Designing a minibinder for the Smg homolog of Neisseriaceae

How does a small protein grip a surface that is part helix and part loop, with greasy side chains lying among charged ones? This site on the Protein Smg homolog from Neisseriaceae poses that problem: covering hydrophobic groups is favorable, but every polar group stripped of water needs a new partner. All structures and binding effects here are computed, not measured.

Target: MAEVIAFLIEQYQDFEACPPPDDLGRILEDVGFDEAQIHNALMLLGVLSDSEGSTVHAYRSDALRIYTAEEADVLPSDVMGLLHFLQAEGAVNGEQREFVIHALLHMPPEEITVDMAKVLTLLVLWAHKSELPVLIGDELMMALHGKAVMH

Starting binder, 93 residues: SKKERKKIFDKIFKILFNIEAILEAYKSKKDVLYADKNGKYKYVDIADSLNEKDYKKLLKIFKKLLKILEKLAEDTSEYEKYAIKRFRKLVEQ

Predicted starting complex, target first:
């Protein structure tokens, strides 16, 4: 997944520059990504496309977020700390935070990590053309490149 | 054991995280947002749910749990450390 996200962010300036899902699926297949990677990436992009159209504004930016017991059982404490840090620094809004949480909750537990949360954050910011404080942007880009480069 | 200590740390951390949000909402006159297990969002005006007596009682619990959390802290990530620093600020007000 992180490898497809790195490809998209490097290849396309923003979400608007991406080809339609059918064409993008063929491009990703031609690059050499497997079907699971392509499927997961297209599903995430579909979620982003739908939220862009319906925006949002169920999420008041000034409201403070409470996690359910189910969310707290799944999300590691350092992941919750990261999301809190990003929101406190103004790097993400409520809609973007909820996208990252939603995506993480649908992953296998072993993939729910700080680095994955950083990658998903970068994806939603890229999709929304959101600006980042320089130091936060560098940190997210380092996590993306670390996830995309397999040892 | 180290594994049990981390497990207890994580549990207390997450409780403090939610209590912090409630305390901050009360002080800042803000709503609290949560999603139920069905993903439905609910806004709660915290002033309708808490008075000053409730706030002080909850803050006292927060202070006690934070002391326990800090005793259990080992090999914490920078994001956990950042959150703990903010928990301390809330207590010091």
């Amino acid at each position: 997944m992180a490898e497809v996200i790195a490809f998209l962010i490097e290849q396309y300036q923003d979400f608007e520059a991406c080809p339609p899902p059918d064409d993008l699926g063929r491009i990703l297949e031609d690059v050499g990504f497997d079907e699971a990677q392509i499927h997961n990436a297209l599903m995430l992009l579909g979620v982003l496309s739908d939220s862009e159209g319906s925006t949002v504004h169920a999420y008041r930016s000034d409201a403070l977020r409470i996690y359910t017991a189910e969310e707290a059982d799944v999300l590691p404490s350092d992941v919750m700390g990261l999301l809190h840090f990003l929101q406190a620094e103004g790097a993400v809004n409520g809609e973007q935070r909820e996208f990252v949480i939603h995506a993480l909750l649908h992953m296998p537990p072993e993939e729910i990590t700080v680095d994955m949360a950083k990658v998903l954050t970068l994806l939603v910011l890229w999709a929304h053309k959101s600006e980042l404080p320089v130091l936060i942007g560098d940190e997210l880009m380092m996590a993306l490149h670390g996830k995309a480069v397999m040892h | 054991s180290k594994k049990e200590r981390k497990k207890i740390f994580d549990k207390i951390f997450k409780i403090l995280f939610n209590i912090e949000a409630i305390l901050e909402a009360y002080k800042s006159k803000k709503d609290v947002l949560y999603a139920d297990k069905n993903g439905k969002y609910k806004y709660v005006d915290i002033a309708d749910s808490l008075n000053e007596k409730d706030y002080k009682k909850l803050l006292k619990i927060f202070k006690k749990l934070l002391k326990i959390l800090e005793k259990l802290a080992e090999d914490t990530s920078e994001y956990e450390k950042y959150a703990i620093k903010r928990f301390r600020k809330l207590v010091e007000q």

Each variant is built on the template, the best design so far, and compared with it. Mutated residues belong to the binder, and the partners they touch belong to the target.

1. Q: Binder Tyr79 lies against target Gly81, Leu82, Phe85 and Val114 and hydrogen-bonds to Lys118 and Glu139, while Arg86 bonds to His84. What would you expect from Y79F+R86Q? A: Expect roughly unchanged binding. Those hydrogen bonds disappear, but Phe79 keeps the ring's packing and Gln86 still meets His84, suggesting that packing matters more here. The template stays.

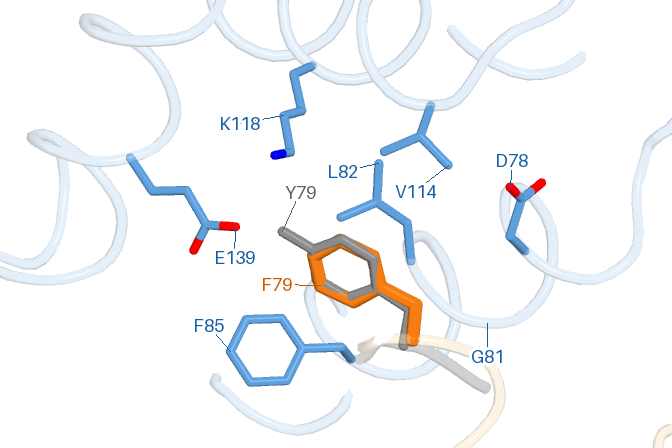
Y79F among target Gly81, Leu82, Phe85, Val114, Lys118 and Glu139, with the old side chain gray, the new one orange and target residues blue. In every panel, a dashed line is a polar contact in that particular model; the discussion ignores those that don't recur across predictions.

2. Q: Binder Ile22 rests on target Ile66, and Arg86 bonds to His84. Is predicted binding lower or higher after I22V+R86I? A: Neither; essentially the same. Both replacements only graze their partners, so neither contact seems essential.

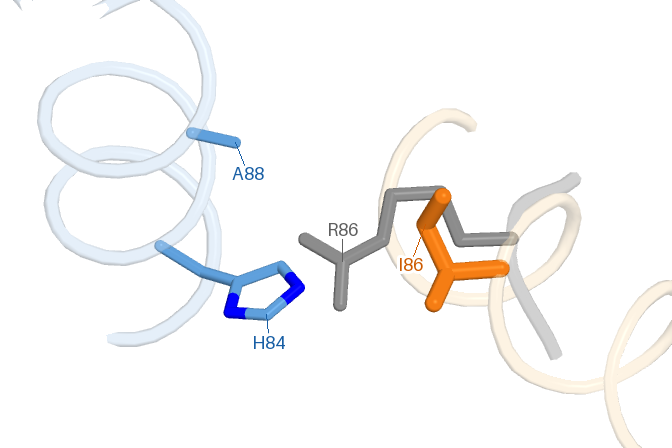
R86I with target His84 and Ala88.

3. Q: Binder Asp10 hydrogen-bonds to target Ser77, and Glu20 brushes His84. Does D10M+E20Q improve modelled recognition? A: No; it is unaffected. Met10 gives up the hydrogen bond and Gln20 remains marginal. Perhaps water serves Ser77 about as well as the aspartate does.

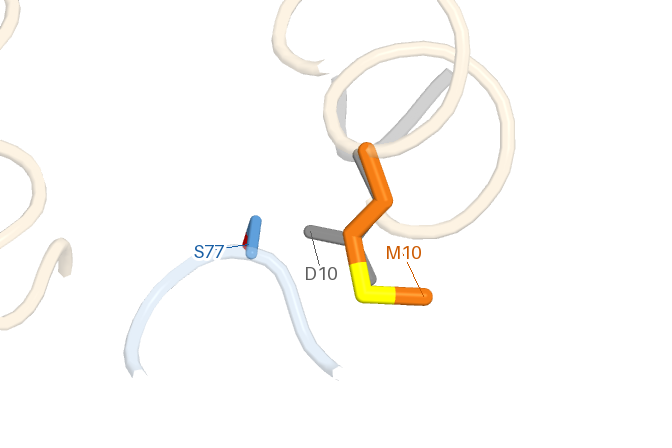
D10M with target Ser77.

4. Q: Binder Leu33, on the first strand, pairs its backbone with target Leu64 and Ile66; Glu80, on the third helix, bonds to Ser77 and touches Asp78. What is the expected affinity change for L33Y+E80Q? A: A predicted increase, and this variant becomes the template. Tyr33 keeps the pairing, settles against Tyr59, Ala63, Leu64 and Arg65, and hydrogen-bonds to Arg97 and Glu98. Gln80 retains the Ser77 bond while removing a negative charge beside Asp78. Added packing, relieved repulsion or both could be responsible.

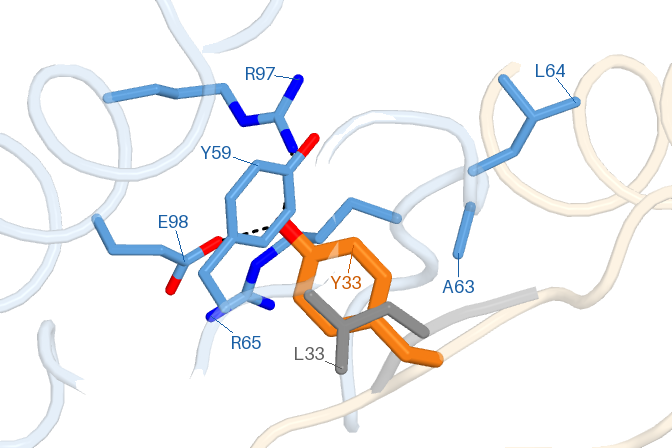
L33Y with target Tyr59, Ala63, Leu64, Arg65, Arg97 and Glu98.

5. Q: In this template, binder Glu20 hydrogen-bonds to target His84, and Ala21 skims Leu64, Arg65 and Ile66. Is the predicted effect of E20Y+A21V on affinity positive, negative or null? A: Null. Val21 sits more snugly against Leu64 and Ile66, but Tyr20 loses the bond, and binder Tyr82 and Arg86 shed contacts. Gains and losses may cancel.

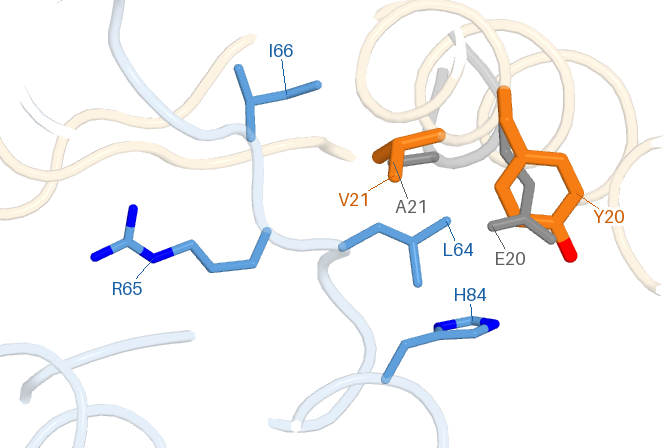
E20Y+A21V with target Leu64, Arg65, Ile66 and His84.

6. Q: Binder Glu20 bonds to target His84, and Tyr33 reaches from the target's loop to Arg97 and Glu98. If E20K+Y33S were the only difference from the template, would binding remain the same? A: Yes, it is predicted to stay about level. Lys20 hardly reaches His84, and Ser33 keeps only the backbone pairing. The tyrosine ring thus looks dispensable, which points toward E80Q in variant 4 without isolating it.

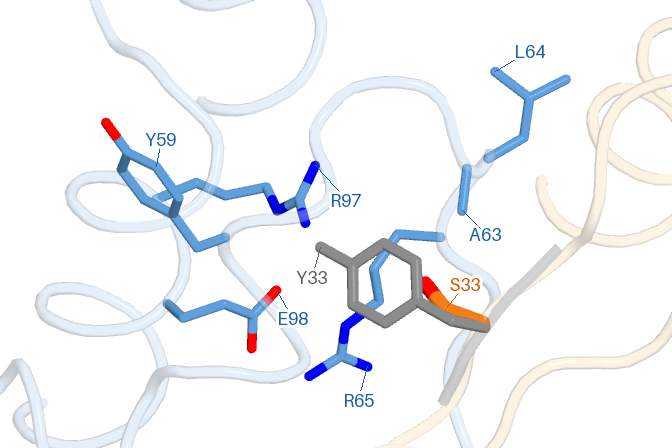
Y33S with target Tyr59, Leu64, Arg97 and Glu98.

7. Q: On the binder's first helix, Phe13 leans on target Ser77, while Lys27 has no lasting partner. What would you expect from F13A+K27R? A: Expect stronger binding, probably; this becomes the template. Ala13 scarcely meets Ser77, and Arg27 finds no partner either. Binder Tyr79 gains contact with target Asp78, while binder Tyr82 loses Ala88 and Glu89. These contacts do not explain the gain.

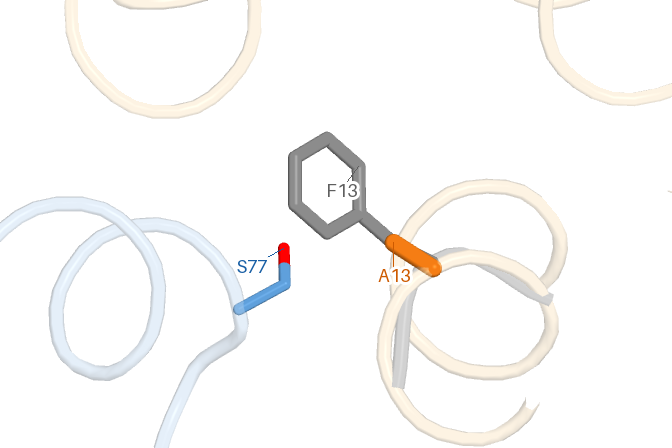
F13A with target Ser77.

8. Q: Binder Glu24 grazes target Leu64; Tyr41, on the second strand, lies against Tyr59 and hydrogen-bonds to Glu98. Is computed binding lower or higher after E24L+Y41I? A: Neither. Leu24 stays peripheral, and Ile41 keeps only a faint touch on Glu98, so the tyrosine's contacts appear to contribute little.

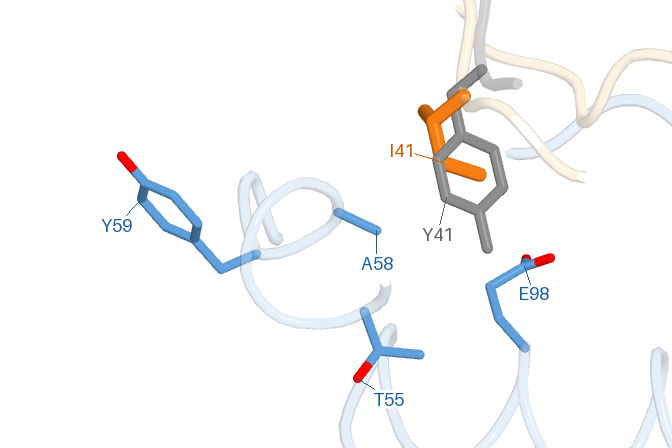
Y41I with target Tyr59 and Glu98.

9. Q: Binder Ala13 brushes target Ser77, and loop residue Asp31 forms a salt bridge with Arg60 and a backbone bond with Leu64. Does A13L+D31E improve predicted recognition? A: No; it is unaffected. Glu31 preserves both interactions, as suits a like-charged replacement. Leu13 restores packing on Ser77 without evident benefit or cost, so size alone seems a poor guide at position 13.

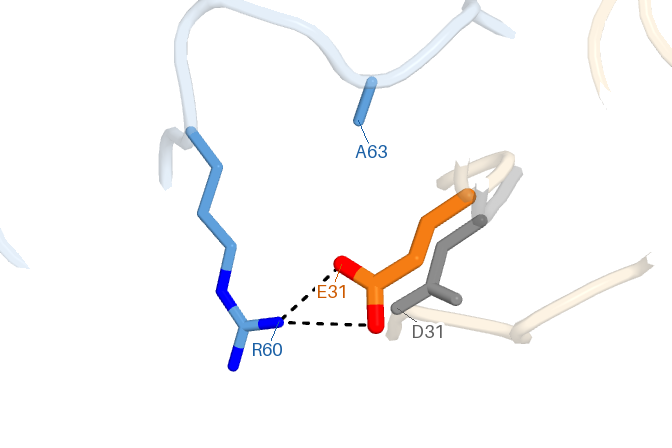
D31E with target Arg60 and Ala63.

10. Q: Binder Tyr79 nestles among target Asp78, Gly81, Leu82, Val114 and Lys118, and Gln80 bonds to Ser77. What affinity change is expected for Y79T+Q80H? A: A predicted decrease, so the template stays. Thr79 still touches Gly81 and Leu82 and bonds to the Asp78 backbone, but no longer reaches Val114, Lys118 or Glu139. His80 keeps the Ser77 bond. Losing the ring is the likelier cause, though the histidine may contribute.

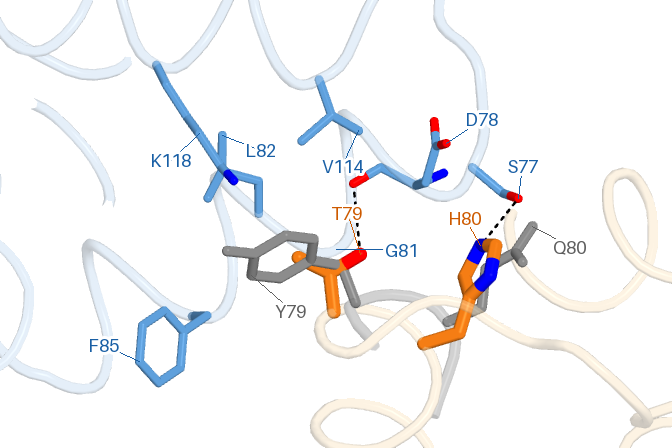
Y79T+Q80H with target Ser77, Asp78, Gly81, Leu82, Val114 and Lys118.

11. Q: Binder Asp31 pairs with target Arg60, while Thr76, in a loop, has no regular partner. Is the modelled effect of D31E+T76A on affinity positive, negative or null? A: Null. Glu31 holds the salt bridge, and Ala76 stays out of contact. Binder Tyr79 loses its bond to target Lys118, again suggesting that this bond is optional.

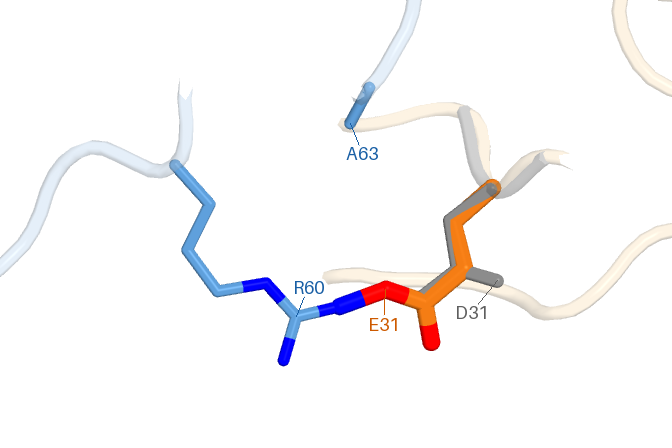
D31E beside target Arg60 and Ala63.

12. Q: Binder Asp31 bridges to target Arg60, and strand residue Ala35 skims Arg65, Thr68 and Glu71. With D31E+A35T as the only difference, would predicted binding remain the same? A: Yes, about the same. Thr35 hydrogen-bonds to Glu71, while Glu31 keeps its backbone bond but loses the salt bridge. The changes may offset each other, or both may be minor.

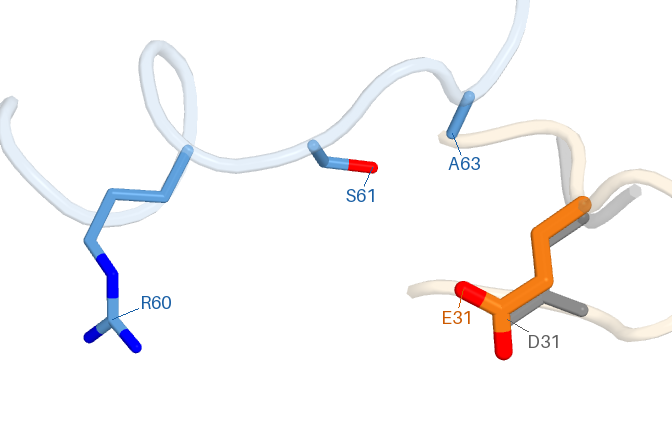
D31E with target Arg60, Ser61 and Ala63.

13. Q: Binder Ala35 lightly touches target Glu71, and Glu78 sits near the like-charged Glu139. What would you expect from A35T+E78P? A: Expect roughly unchanged binding. Pro78 removes the charge pairing, so that repulsion is probably weak. Thr35 makes only glancing contacts this time, suggesting that its bond to Glu71 is unreliable.

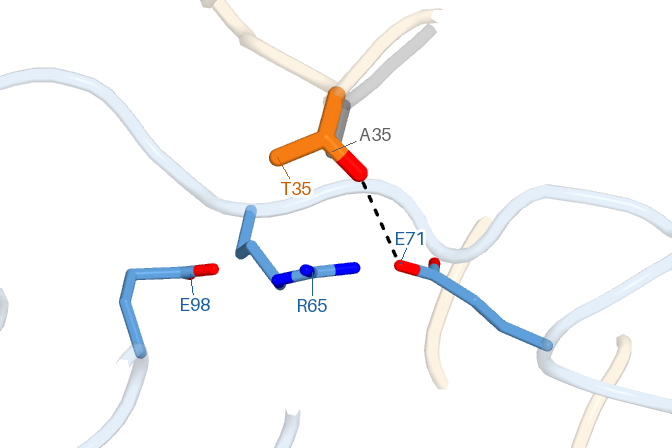
A35T with target Arg65, Glu71 and Glu98.

14. Q: Binder Phe17, on the first helix, covers target Met80, Gly81 and His84, and Tyr33 lies along the loop at Leu64. Is predicted binding lower or higher after F17E+Y33N? A: Much lower. The variant cannot be placed reliably on the target, so its contacts are unknown. Since serine is tolerated at position 33, the likelier cause is a carboxylate replacing a ring on a largely nonpolar patch, although Asn33 could also disturb the strand.

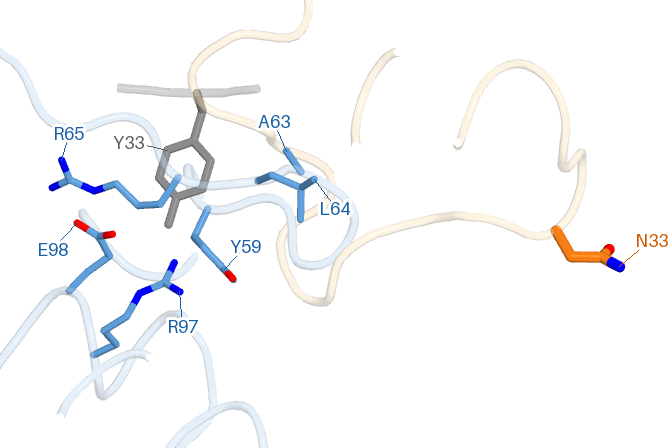
Y33N, laid onto the template's pose, with target Tyr59, Leu64, Arg97 and Glu98.

15. Q: Binder Ala25 just reaches target Leu64, and Tyr79 spans the surface from Leu82 to Lys118. What is the expected affinity change for A25E+Y79S? A: A large predicted decrease. Ser79 touches only Asp78, Glu25 has no stable partner, and binder Val32 and Tyr34 lose packing on the target's loop. Together with variants 1 and 10, this suggests that position 79 needs its ring, though Glu25 may share the blame.

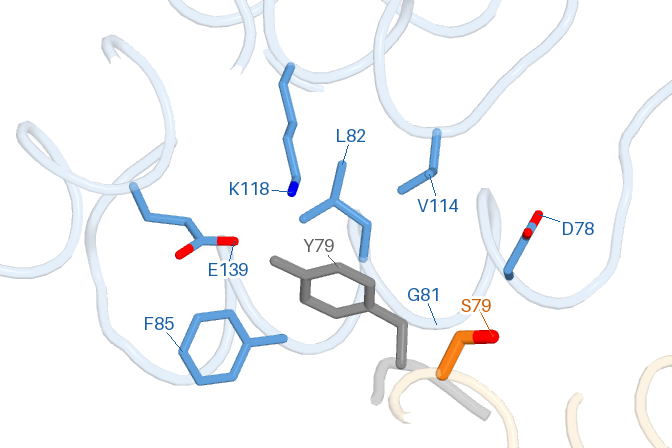
Y79S with target Asp78, Leu82, Phe85, Val114 and Lys118.

16. Q: The binder's own Ser77 brushes target Asp78, and Arg86 hydrogen-bonds to His84. Is the computed effect of S77G+R86Q on affinity positive, negative or null? A: Null. Gly77 drops out of contact, and Gln86 rests on His84 without bonding. Binder Glu20 bonds to that histidine instead, perhaps compensating.

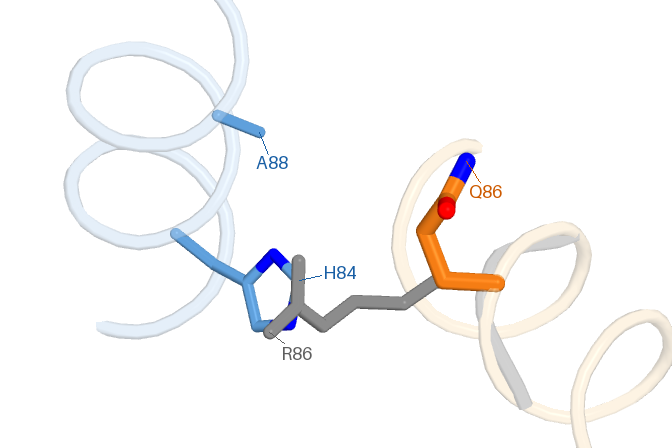
R86Q with target His84 and Ala88.

17. Q: Binder Tyr41 contacts target Tyr59 and Glu98, and Arg86 bonds to His84. If only Y41M+R86E were introduced, would predicted binding remain the same? A: Yes, essentially. Met41 touches Glu98 and Glu86 touches His84, neither with a hydrogen bond, while binder Glu20 and Tyr82 now bond to His84. Even the sign of the charge at position 86 seems unimportant.

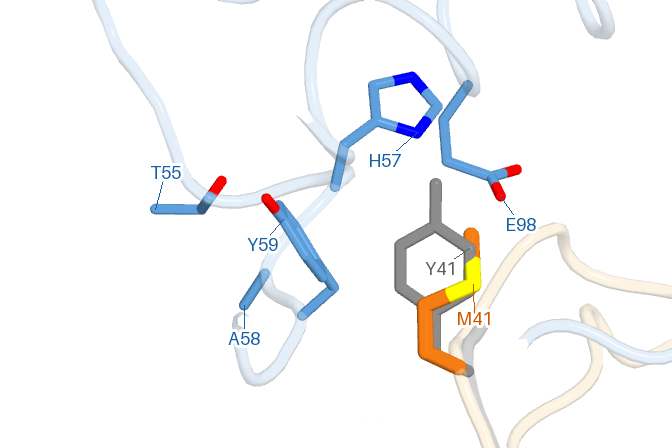
Y41M with target Tyr59 and Glu98.

The best design overall is variant 7, which carries F13A+K27R+L33Y+E80Q and is predicted to bind better than the start, with a confidently modelled interface.

Final binder: SKKERKKIFDKIAKILFNIEAILEAYRSKKDVYYADKNGKYKYVDIADSLNEKDYKKLLKIFKKLLKILEKLAEDTSEYQKYAIKRFRKLVEQ

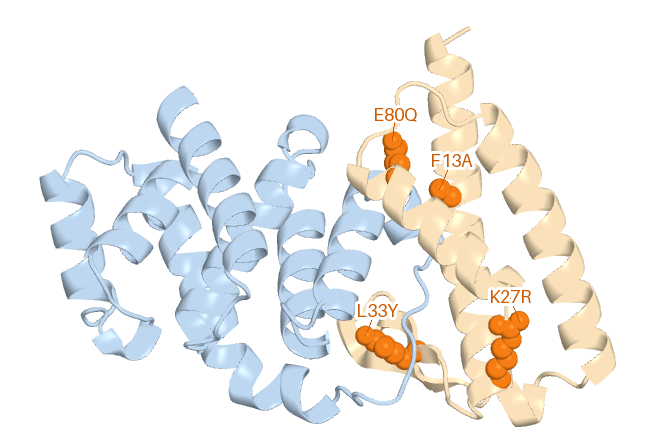
The final complex, with the target pale blue, the binder pale orange and side chains that differ from the start as orange spheres.

What, then, does this target want? Mutations come in pairs here, so each assignment is an inference. The predictions favor an aromatic ring at binder position 79, tyrosine or phenylalanine, against target Gly81, Leu82, Val114 and Lys118, and they favor keeping binder Phe17 over target Met80 and His84. Binder positions 31 and 33 pair with the backbone of target Leu64 and Ile66, an arrangement that survives several side-chain changes. Binder Lys14, Asn18 and Tyr43 also bond to target backbone, but their importance is untested.

The favored design has neutral glutamine at binder position 80, beside target Asp78, along with Tyr33, Ala13 and Arg27, none individually shown to be necessary. Binder positions 20, 41 and 86 accept varied chemistry. The predictions argue against small polar residues at position 79 and probably against a negative charge at position 17, and they give little reason to chase extra hydrogen bonds at the edge of the site.